The target was the protein with UniProt accession F1RD40.

Target sequence: FNISVQSGYEAISQELCVVTCLKDLTSVVDIKTSSRPAMIGSLTDGSTETFWESGDEDKNKTKSITISCVKGINASYVSVHVDNSRDIGNKVTSMIFLCGKAVEDLCRIKQIDLDSRHMGWVTSELPGGDHHVIKIELKGPENTLRVRQVKVLGWKEGESIKIAGQISASVAQQKNCEA

Starting antibody Fv: VH: QVQLVQSGAEVKKPGASVKVSCKASGYTFTDYDINWVRQATGQGLEWMGWMNPYSGDTYYAQKFQGRVTMTRNTSISTAYMELSSLRSEDTAVYYCAREGWDYNYFDYWGQGTTVTVSS VL: QSVLTQPPSVSAAPGQKVTISCSGSSSNIGDNYVSWYQQLPGTAPKLLIYDNNKRPSGIPDRFSGSKSGTSATLGITGLQTGDEADYYCATWDSSLSAGFVFGGGTKLTVL

The predicted pose of the binder on its target:
Amino acid sequence: FNISVQSGYEAISQELCVVTCLKDLTSVVDIKTSSRPAMIGSLTDGSTETFWESGDEDKNKTKSITISCVKGINASYVSVHVDNSRDIGNKVTSMIFLCGKAVEDLCRIKQIDLDSRHMGWVTSELPGGDHHVIKIELKGPENTLRVRQVKVLGWKEGESIKIAGQISASVAQQKNCEA
Amino acid sequence: QVQLVQSGAEVKKPGASVKVSCKASGYTFTDYDINWVRQATGQGLEWMGWMNPYSGDTYYAQKFQGRVTMTRNTSISTAYMELSSLRSEDTAVYYCAREGWDYNYFDYWGQGTTVTVSS
Amino acid sequence: QSVLTQPPSVSAAPGQKVTISCSGSSSNIGDNYVSWYQQLPGTAPKLLIYDNNKRPSGIPDRFSGSKSGTSATLGITGLQTGDEADYYCATWDSSLSAGFVFGGGTKLTVL
Repeated sequence: FNISVQSGYEAISQELCVVTCLKDLTSVVDIKTSSRPAMIGSLTDGSTETFWESGDEDKNKTKSITISCVKGINASYVSVHVDNSRDIGNKVTSMIFLCGKAVEDLCRIKQIDLDSRHMGWVTSELPGGDHHVIKIELKGPENTLRVRQVKVLGWKEGESIKIAGQISASVAQQKNCEA
Repeated sequence: QVQLVQSGAEVKKPGASVKVSCKASGYTFTDYDINWVRQATGQGLEWMGWMNPYSGDTYYAQKFQGRVTMTRNTSISTAYMELSSLRSEDTAVYYCAREGWDYNYFDYWGQGTTVTVSS
Repeated sequence: QSVLTQPPSVSAAPGQKVTISCSGSSSNIGDNYVSWYQQLPGTAPKLLIYDNNKRPSGIPDRFSGSKSGTSATLGITGLQTGDEADYYCATWDSSLSAGFVFGGGTKLTVL
């Protein structure tokens, strides 16, 4: 348990444990990497000791992680764990977060630049609305790069929603639970 | 909607070159890689390489290194494949295919261009 | 000689189920995404399955894909005479001559 390195994800996760409004949706979303899909399990196994490493399948192409949500799954945050201090030849120095209704229709949300020693979670809040696809474009100085975890936090339609009982049932956007 | 339309059939002699065109429509041409795949009569599919229309970057299958050149003209949304030093075993149907946005599959294919190499 | 091995032919009656195997290695099917293509006689190939098991829009759910270890499988249920075609698996091969490879193809006959 590394508090300083995992602050973004763990802060959100701890709030979920206290109030149980947002859930970890990582196991129910579809995750595609630009290369080496056999290593996707390392992104979702809950361990920062395993990694996905980009492969030569995506050579000169943009390296990325794409998350697709089926109907009824509403993502609020996405978090990515990298460890440039361990992954010396596979660093990630820039992440661009995009979302939209389809992979060909994405809007850029933000770019986060990381120094060459960054170790920890990088978190992006997702805009409200009906988006089904989240893409994370990854850049680094080497031919390959490594990511150690991905987490998606949000809510499922059709579950008991205590927020809906306190807010209009025709909610047009995502809401966090109140503590 | 998405369409890839290739140039017409070619008859060539051994030692010549052929250049096949592939005109794209119905999407933003520079957003998707173009792959080239050939198929000799009664045989399977053989990948030749890909080309990124935005950058012009290419990657060729080792079998065709030194004989194939893949290019494009972005102003007319057209990809090209040129194969030189033709041999009788290069007789095949040549396809262009669009690679999906998220890579690693070919979602739309041209109709094919028959190239016959005969002495 | 194909890097990915498929049976040369399979056959089944209308309404039945058939599977088509595609065997490779860790450097191709094991590490990388598999796609499947249908080629009807005299036509260009058509995408059936991408990302191991996903169907593009317009492909009926009687077509399915799966992958286990270094092998991939295309499943077709409710066979129709219009399914007579050649079927190809494809994937990236990360070995010495890195590149995209197709299986040798499987001719499906509907009897």

All structures and binding outcomes described here came from computation, not from experiment.

The first step changed light Ala90 to Gly, Gly99 to His and Phe100 to Tyr (numbered sequentially along each chain). None of the original residues touched the target consistently. The variant was predicted to bind far more weakly than the starting design, which remained the reference. It could not be placed reliably on the target, so contacts offered no explanation.

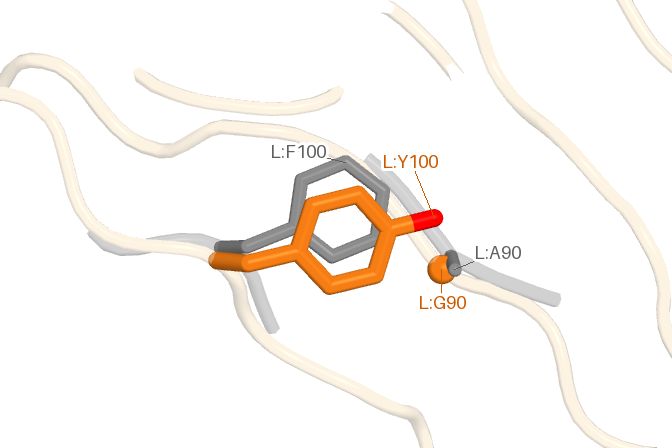
Light Ala90 to Gly and Phe100 to Tyr, with old side chains gray and new ones orange; target residues, elsewhere blue, are too distant to appear. The close-ups each come from a single predicted structure, whose polar contacts are dashed; the text goes by what most predictions agree on, which may be fewer bonds.

The second step combined heavy Gly100 to Arg with light Ala90 to Gly and Phe100 to Tyr, all at positions without lasting target contact. Together they were predicted to destabilize the complex. Heavy Arg100 lay against target Val103 and hydrogen-bonded through its backbone to target Lys61, but heavy Trp101 lost its bond to the Val103 backbone. The arginine may have displaced its neighbor, although it was not tested alone.

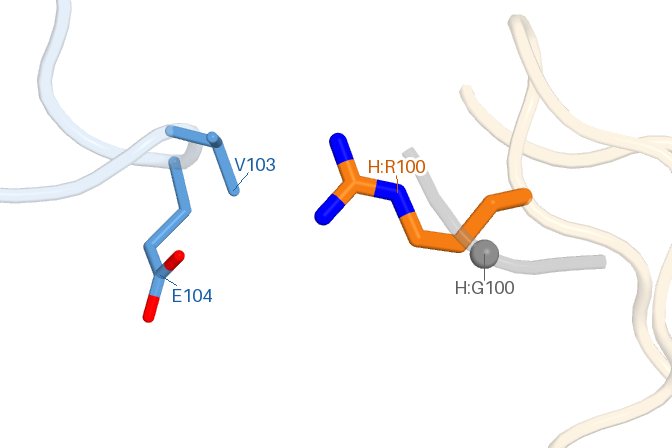
Heavy Gly100 to Arg, with target Val103 and Glu104.

The third step joined the same two light edits to heavy Tyr59 to Trp, replacing a CDR-H2 ring that rested on target Lys59. The set was predicted to be slightly helpful and became the reference. None of the new residues held a target contact, but heavy Trp50 shifted from target Lys61 to Lys59, and the light Tyr33 backbone bonded to target Glu57. Any benefit was probably indirect.

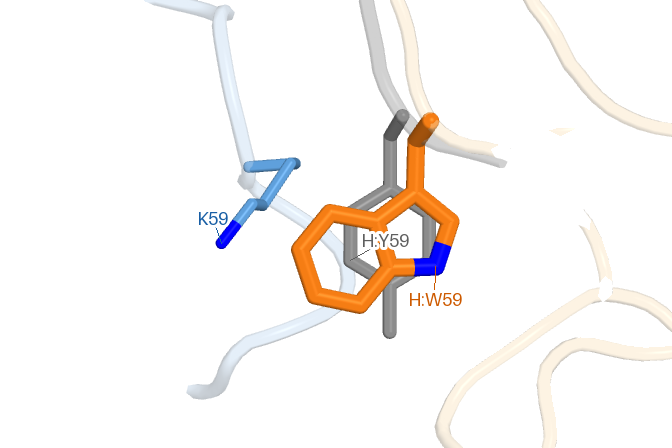
Heavy Tyr59 to Trp, with target Lys59.

The fourth step reverted heavy Trp59 to Tyr and changed heavy Tyr103 to Phe. In the reference, Tyr103 only grazed target Lys32 and Lys61. By the model, this variant was much less likely to bind. Phe103 settled against target Ser34 and Lys61, while light Tyr33 lost its packing with target Thr33. The hydroxyl may matter on this polar surface, though the reversion could also have contributed.

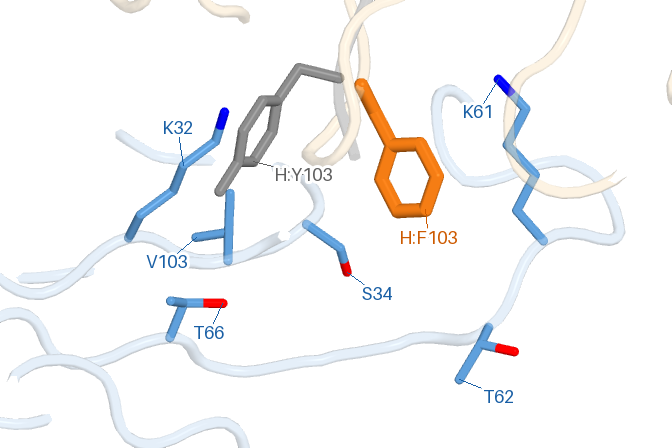
Heavy Tyr103 to Phe, with target residues including Lys32, Ser34 and Lys61.

In the fifth step, heavy Tyr54 to Asn, Trp59 to Tyr and Tyr105 to Trp replaced aromatic residues that had no persistent target partner. The combination was predicted to be harmful. Trp105 merely brushed target Lys32 and the other two stayed out of contact, leaving the decline unexplained.

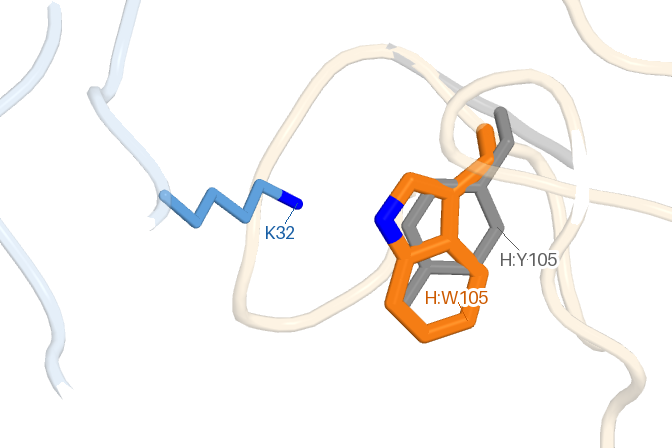
Heavy Tyr105 to Trp, with target Lys32.

The sixth step comprised heavy Trp59 to Tyr, Asp102 to Gly and Asn104 to Asp. Of these, only Asn104 engaged the target in the reference, lying against Glu57 and hydrogen-bonding to its backbone. The edits were predicted to destabilize the complex severely, and no dependable bound structure emerged. Aspartate lacks the amide donor of asparagine and might repel target Glu57, while glycine might loosen CDR-H3.

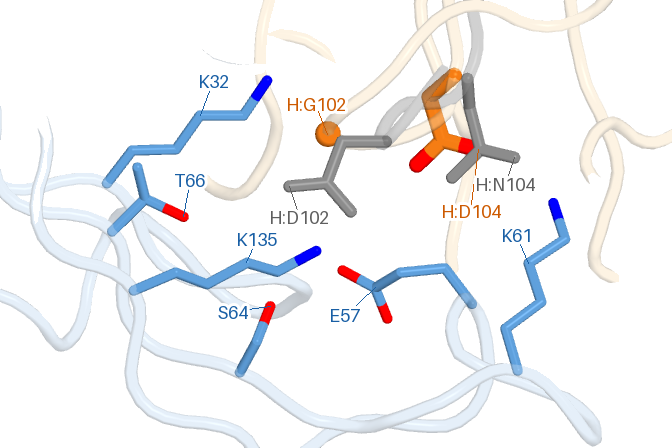
Heavy Asp102 to Gly and Asn104 to Asp, with target residues including Lys32, Glu57 and Lys61.

The seventh step changed that same partner of target Glu57, heavy Asn104, to Gln, again with heavy Trp59 to Tyr. Much weaker binding was predicted, and the antibody's placement was again uncertain. Glutamine keeps the amide but adds a methylene, which suggested limited room at this position, although the edit was not isolated.

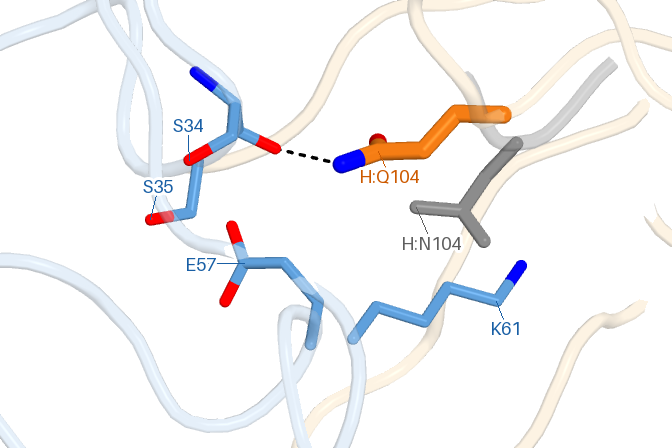
Heavy Asn104 to Gln, with target Ser34, Ser35, Glu57 and Lys61.

The eighth step paired heavy Ser55 to Glu with heavy Trp59 to Tyr, where neither old residue had a stable target contact. The pair was predicted to be very harmful. The new residues also stayed off the target, but light Tyr33 lost its packing with target Thr33 and its backbone bond to target Glu57, while heavy Tyr103 moved onto Thr33. The added charge may have shifted the fit indirectly.

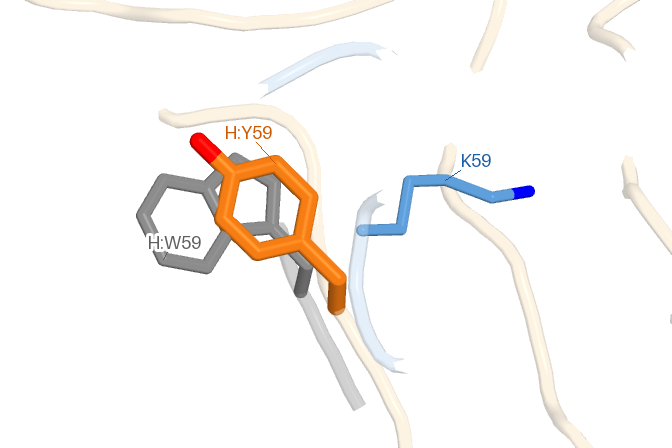
Heavy Trp59 to Tyr, with target Lys59.

The ninth step introduced heavy Asn104 to Pro and light Asn32 to Lys. Both asparagines had rested against target Glu57, the heavy one also bonding to its backbone. This design was predicted to bind more tightly, and both edits were carried into the reference. Light Lys32 formed salt bridges with target Asp56 and Glu57, despite the nearby positive charge of target Arg36. Heavy Pro104 touched Glu57 only lightly, but heavy Tyr103 gained a hydrogen bond to it, and heavy Asp33 paired with target Lys59. Charge complementarity was a plausible cause, perhaps aided by a compact proline shaping CDR-H3.

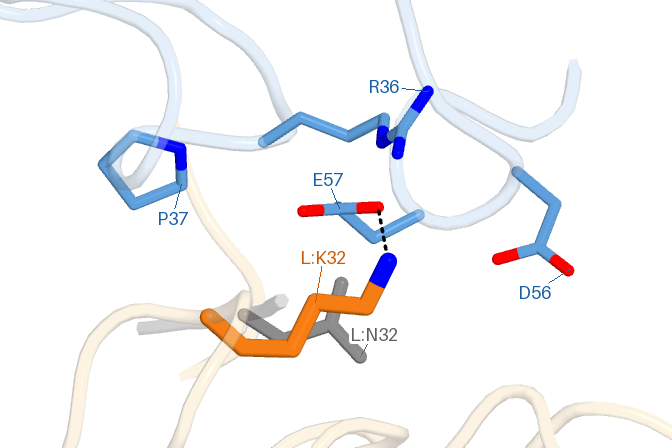
Light Asn32 to Lys, with target Arg36, Pro37, Asp56 and Glu57.

The tenth step changed heavy Asp57 to Tyr and light Lys32 to Arg. The aspartate had hydrogen-bonded to target Asn60, and the lysine had bridged target Asp56 and Glu57. The model rated the variant less likely to bind. Arg32 preserved the bridges, but Tyr57 only skimmed Asn60. Despite some gains elsewhere, light Lys54 lost its salt bridge to target Asp30, and light Ser94 its bond to target Asp56. Either bulkier residue could have disturbed these polar contacts.

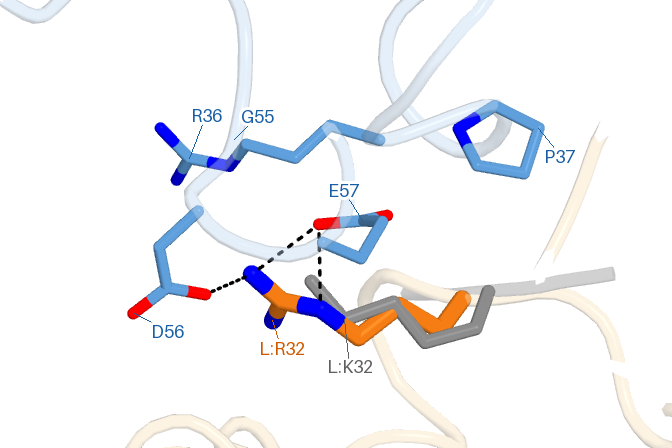
Light Lys32 to Arg, with target residues including Arg36, Asp56 and Glu57.

The eleventh step tested heavy Trp59 to Tyr alone, removing an indole that had no regular target contact. The edit was predicted to be harmless but brought no clear gain, so the reference kept Trp59. Tyrosine likewise stayed off the target, suggesting that either ring served here, at least in this background.

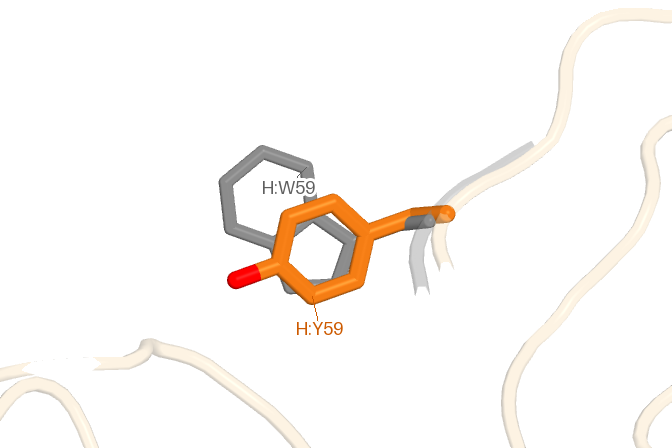
Heavy Trp59 to Tyr, with no target residue near enough to draw.

The twelfth step combined heavy Trp59 to Tyr, heavy Pro104 to Asn and light Ser35 to His. Only the proline had touched the target, faintly, at Glu57. Binding was predicted to be slightly weaker. Asn104 made glancing contact with target Ser34, Glu57 and Lys59, His35 found no partner, and heavy Tyr103 left target Glu57 for Lys61 and Thr62. Proline may therefore have helped orient Tyr103, although an effect of the histidine was not excluded.

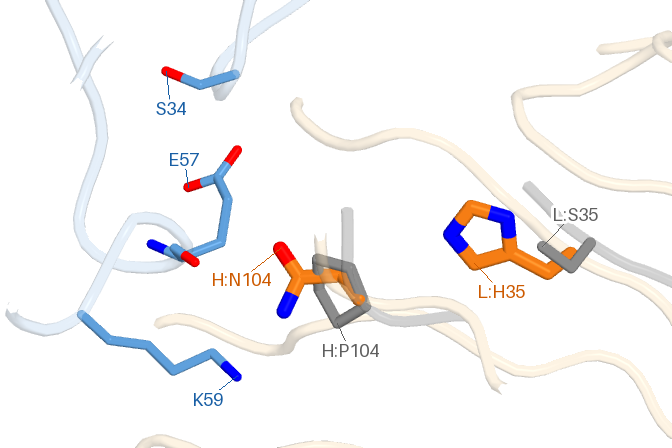
Heavy Pro104 to Asn and light Ser35 to His, with target Ser34, Glu57 and Lys59.

The thirteenth step changed heavy Asn35 to His and Trp101 to Phe. Asn35 had no sustained target contact, whereas Trp101 lay on target Val103 and Glu104 and bonded to the Val103 backbone. The pair was predicted to stabilize the complex and entered the reference. Phe101 nestled against target Val103, Leu106 and Lys135, and its backbone bonded to target Lys32. Heavy Asp102 switched its salt bridge from target Lys32 to Lys135 and bonded to target Ser64. The smaller ring probably fitted this largely nonpolar patch better, though His35 may have contributed without touching the target.

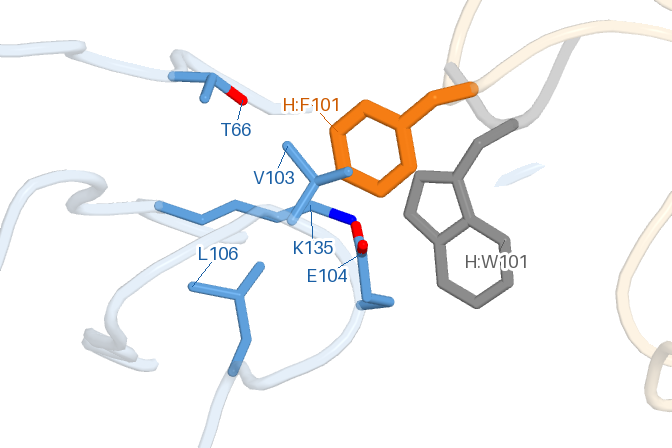
Heavy Trp101 to Phe, with target residues including Val103, Leu106 and Lys135.

The fourteenth step, light Lys32 to His, replaced the residue bridging target Asp56 and Glu57. It was predicted to be slightly harmful. His32 still lay against Glu57 and hydrogen-bonded to it, but the salt bridges disappeared. A shorter, mostly neutral side chain apparently matched this acidic pair less well.

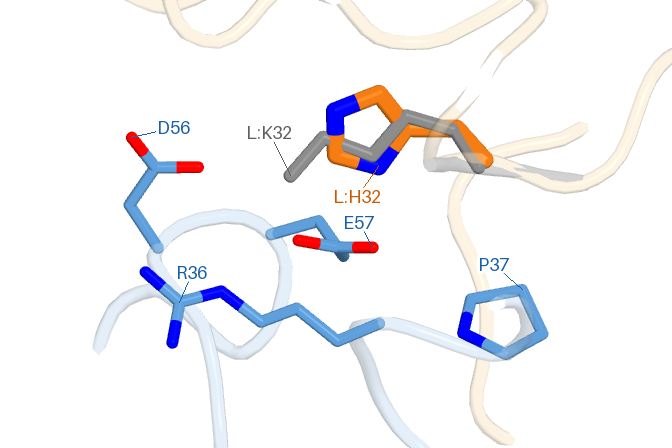
Light Lys32 to His, with target Arg36, Pro37, Asp56 and Glu57.

The best design was that of the thirteenth step, which had a confidently modelled interface and was predicted to bind far more tightly than the start. It carried heavy Asn35 to His, Tyr59 to Trp, Trp101 to Phe and Asn104 to Pro, with light Asn32 to Lys, Ala90 to Gly and Phe100 to Tyr.

Final antibody Fv: VH: QVQLVQSGAEVKKPGASVKVSCKASGYTFTDYDIHWVRQATGQGLEWMGWMNPYSGDTWYAQKFQGRVTMTRNTSISTAYMELSSLRSEDTAVYYCAREGFDYPYFDYWGQGTTVTVSS VL: QSVLTQPPSVSAAPGQKVTISCSGSSSNIGDKYVSWYQQLPGTAPKLLIYDNNKRPSGIPDRFSGSKSGTSATLGITGLQTGDEADYYCGTWDSSLSAGYVFGGGTKLTVL

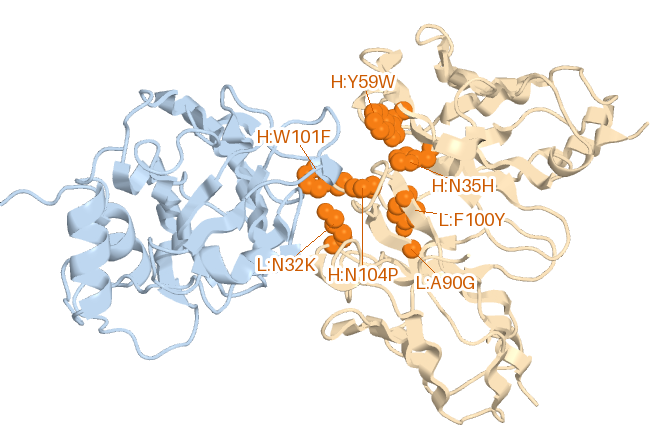
The final complex, with the target pale blue, the antibody pale orange and side chains differing from the start as orange spheres.

Overall, the predictions favored a binder that matched the target's charges patch by patch. Target Asp56 and Glu57 were best met by lysine at light 32, supported by hydrogen bonds from light Trp92, light Ser94 and heavy Tyr103. Acidic residues faced the basic sites: heavy Asp33 and Glu99 at the target loop bearing Lys59 and Lys61, heavy Asp102 at target Lys135, and light Asp31 and Asp51 at target Arg36 and Lys32, respectively. Light Lys54 paired with target Asp30, and small polar residues at heavy 52 and 57 bonded to target Asn60. The favored packing came from aromatic rings, with heavy Phe101 on target Val103 and Leu106, heavy Trp50 on target Lys59 and Asn60, and light Tyr33 on target Lys32 and Pro37, alongside a compact proline at heavy 104. The predictions mildly disfavored histidine at light 32. On the less direct evidence of combined edits, they also argued against Asp or Gln at heavy 104, Gly at heavy 102, Phe at heavy 103, Glu at heavy 55, Tyr at heavy 57, and bulky replacements for heavy Gly100 or light Gly99.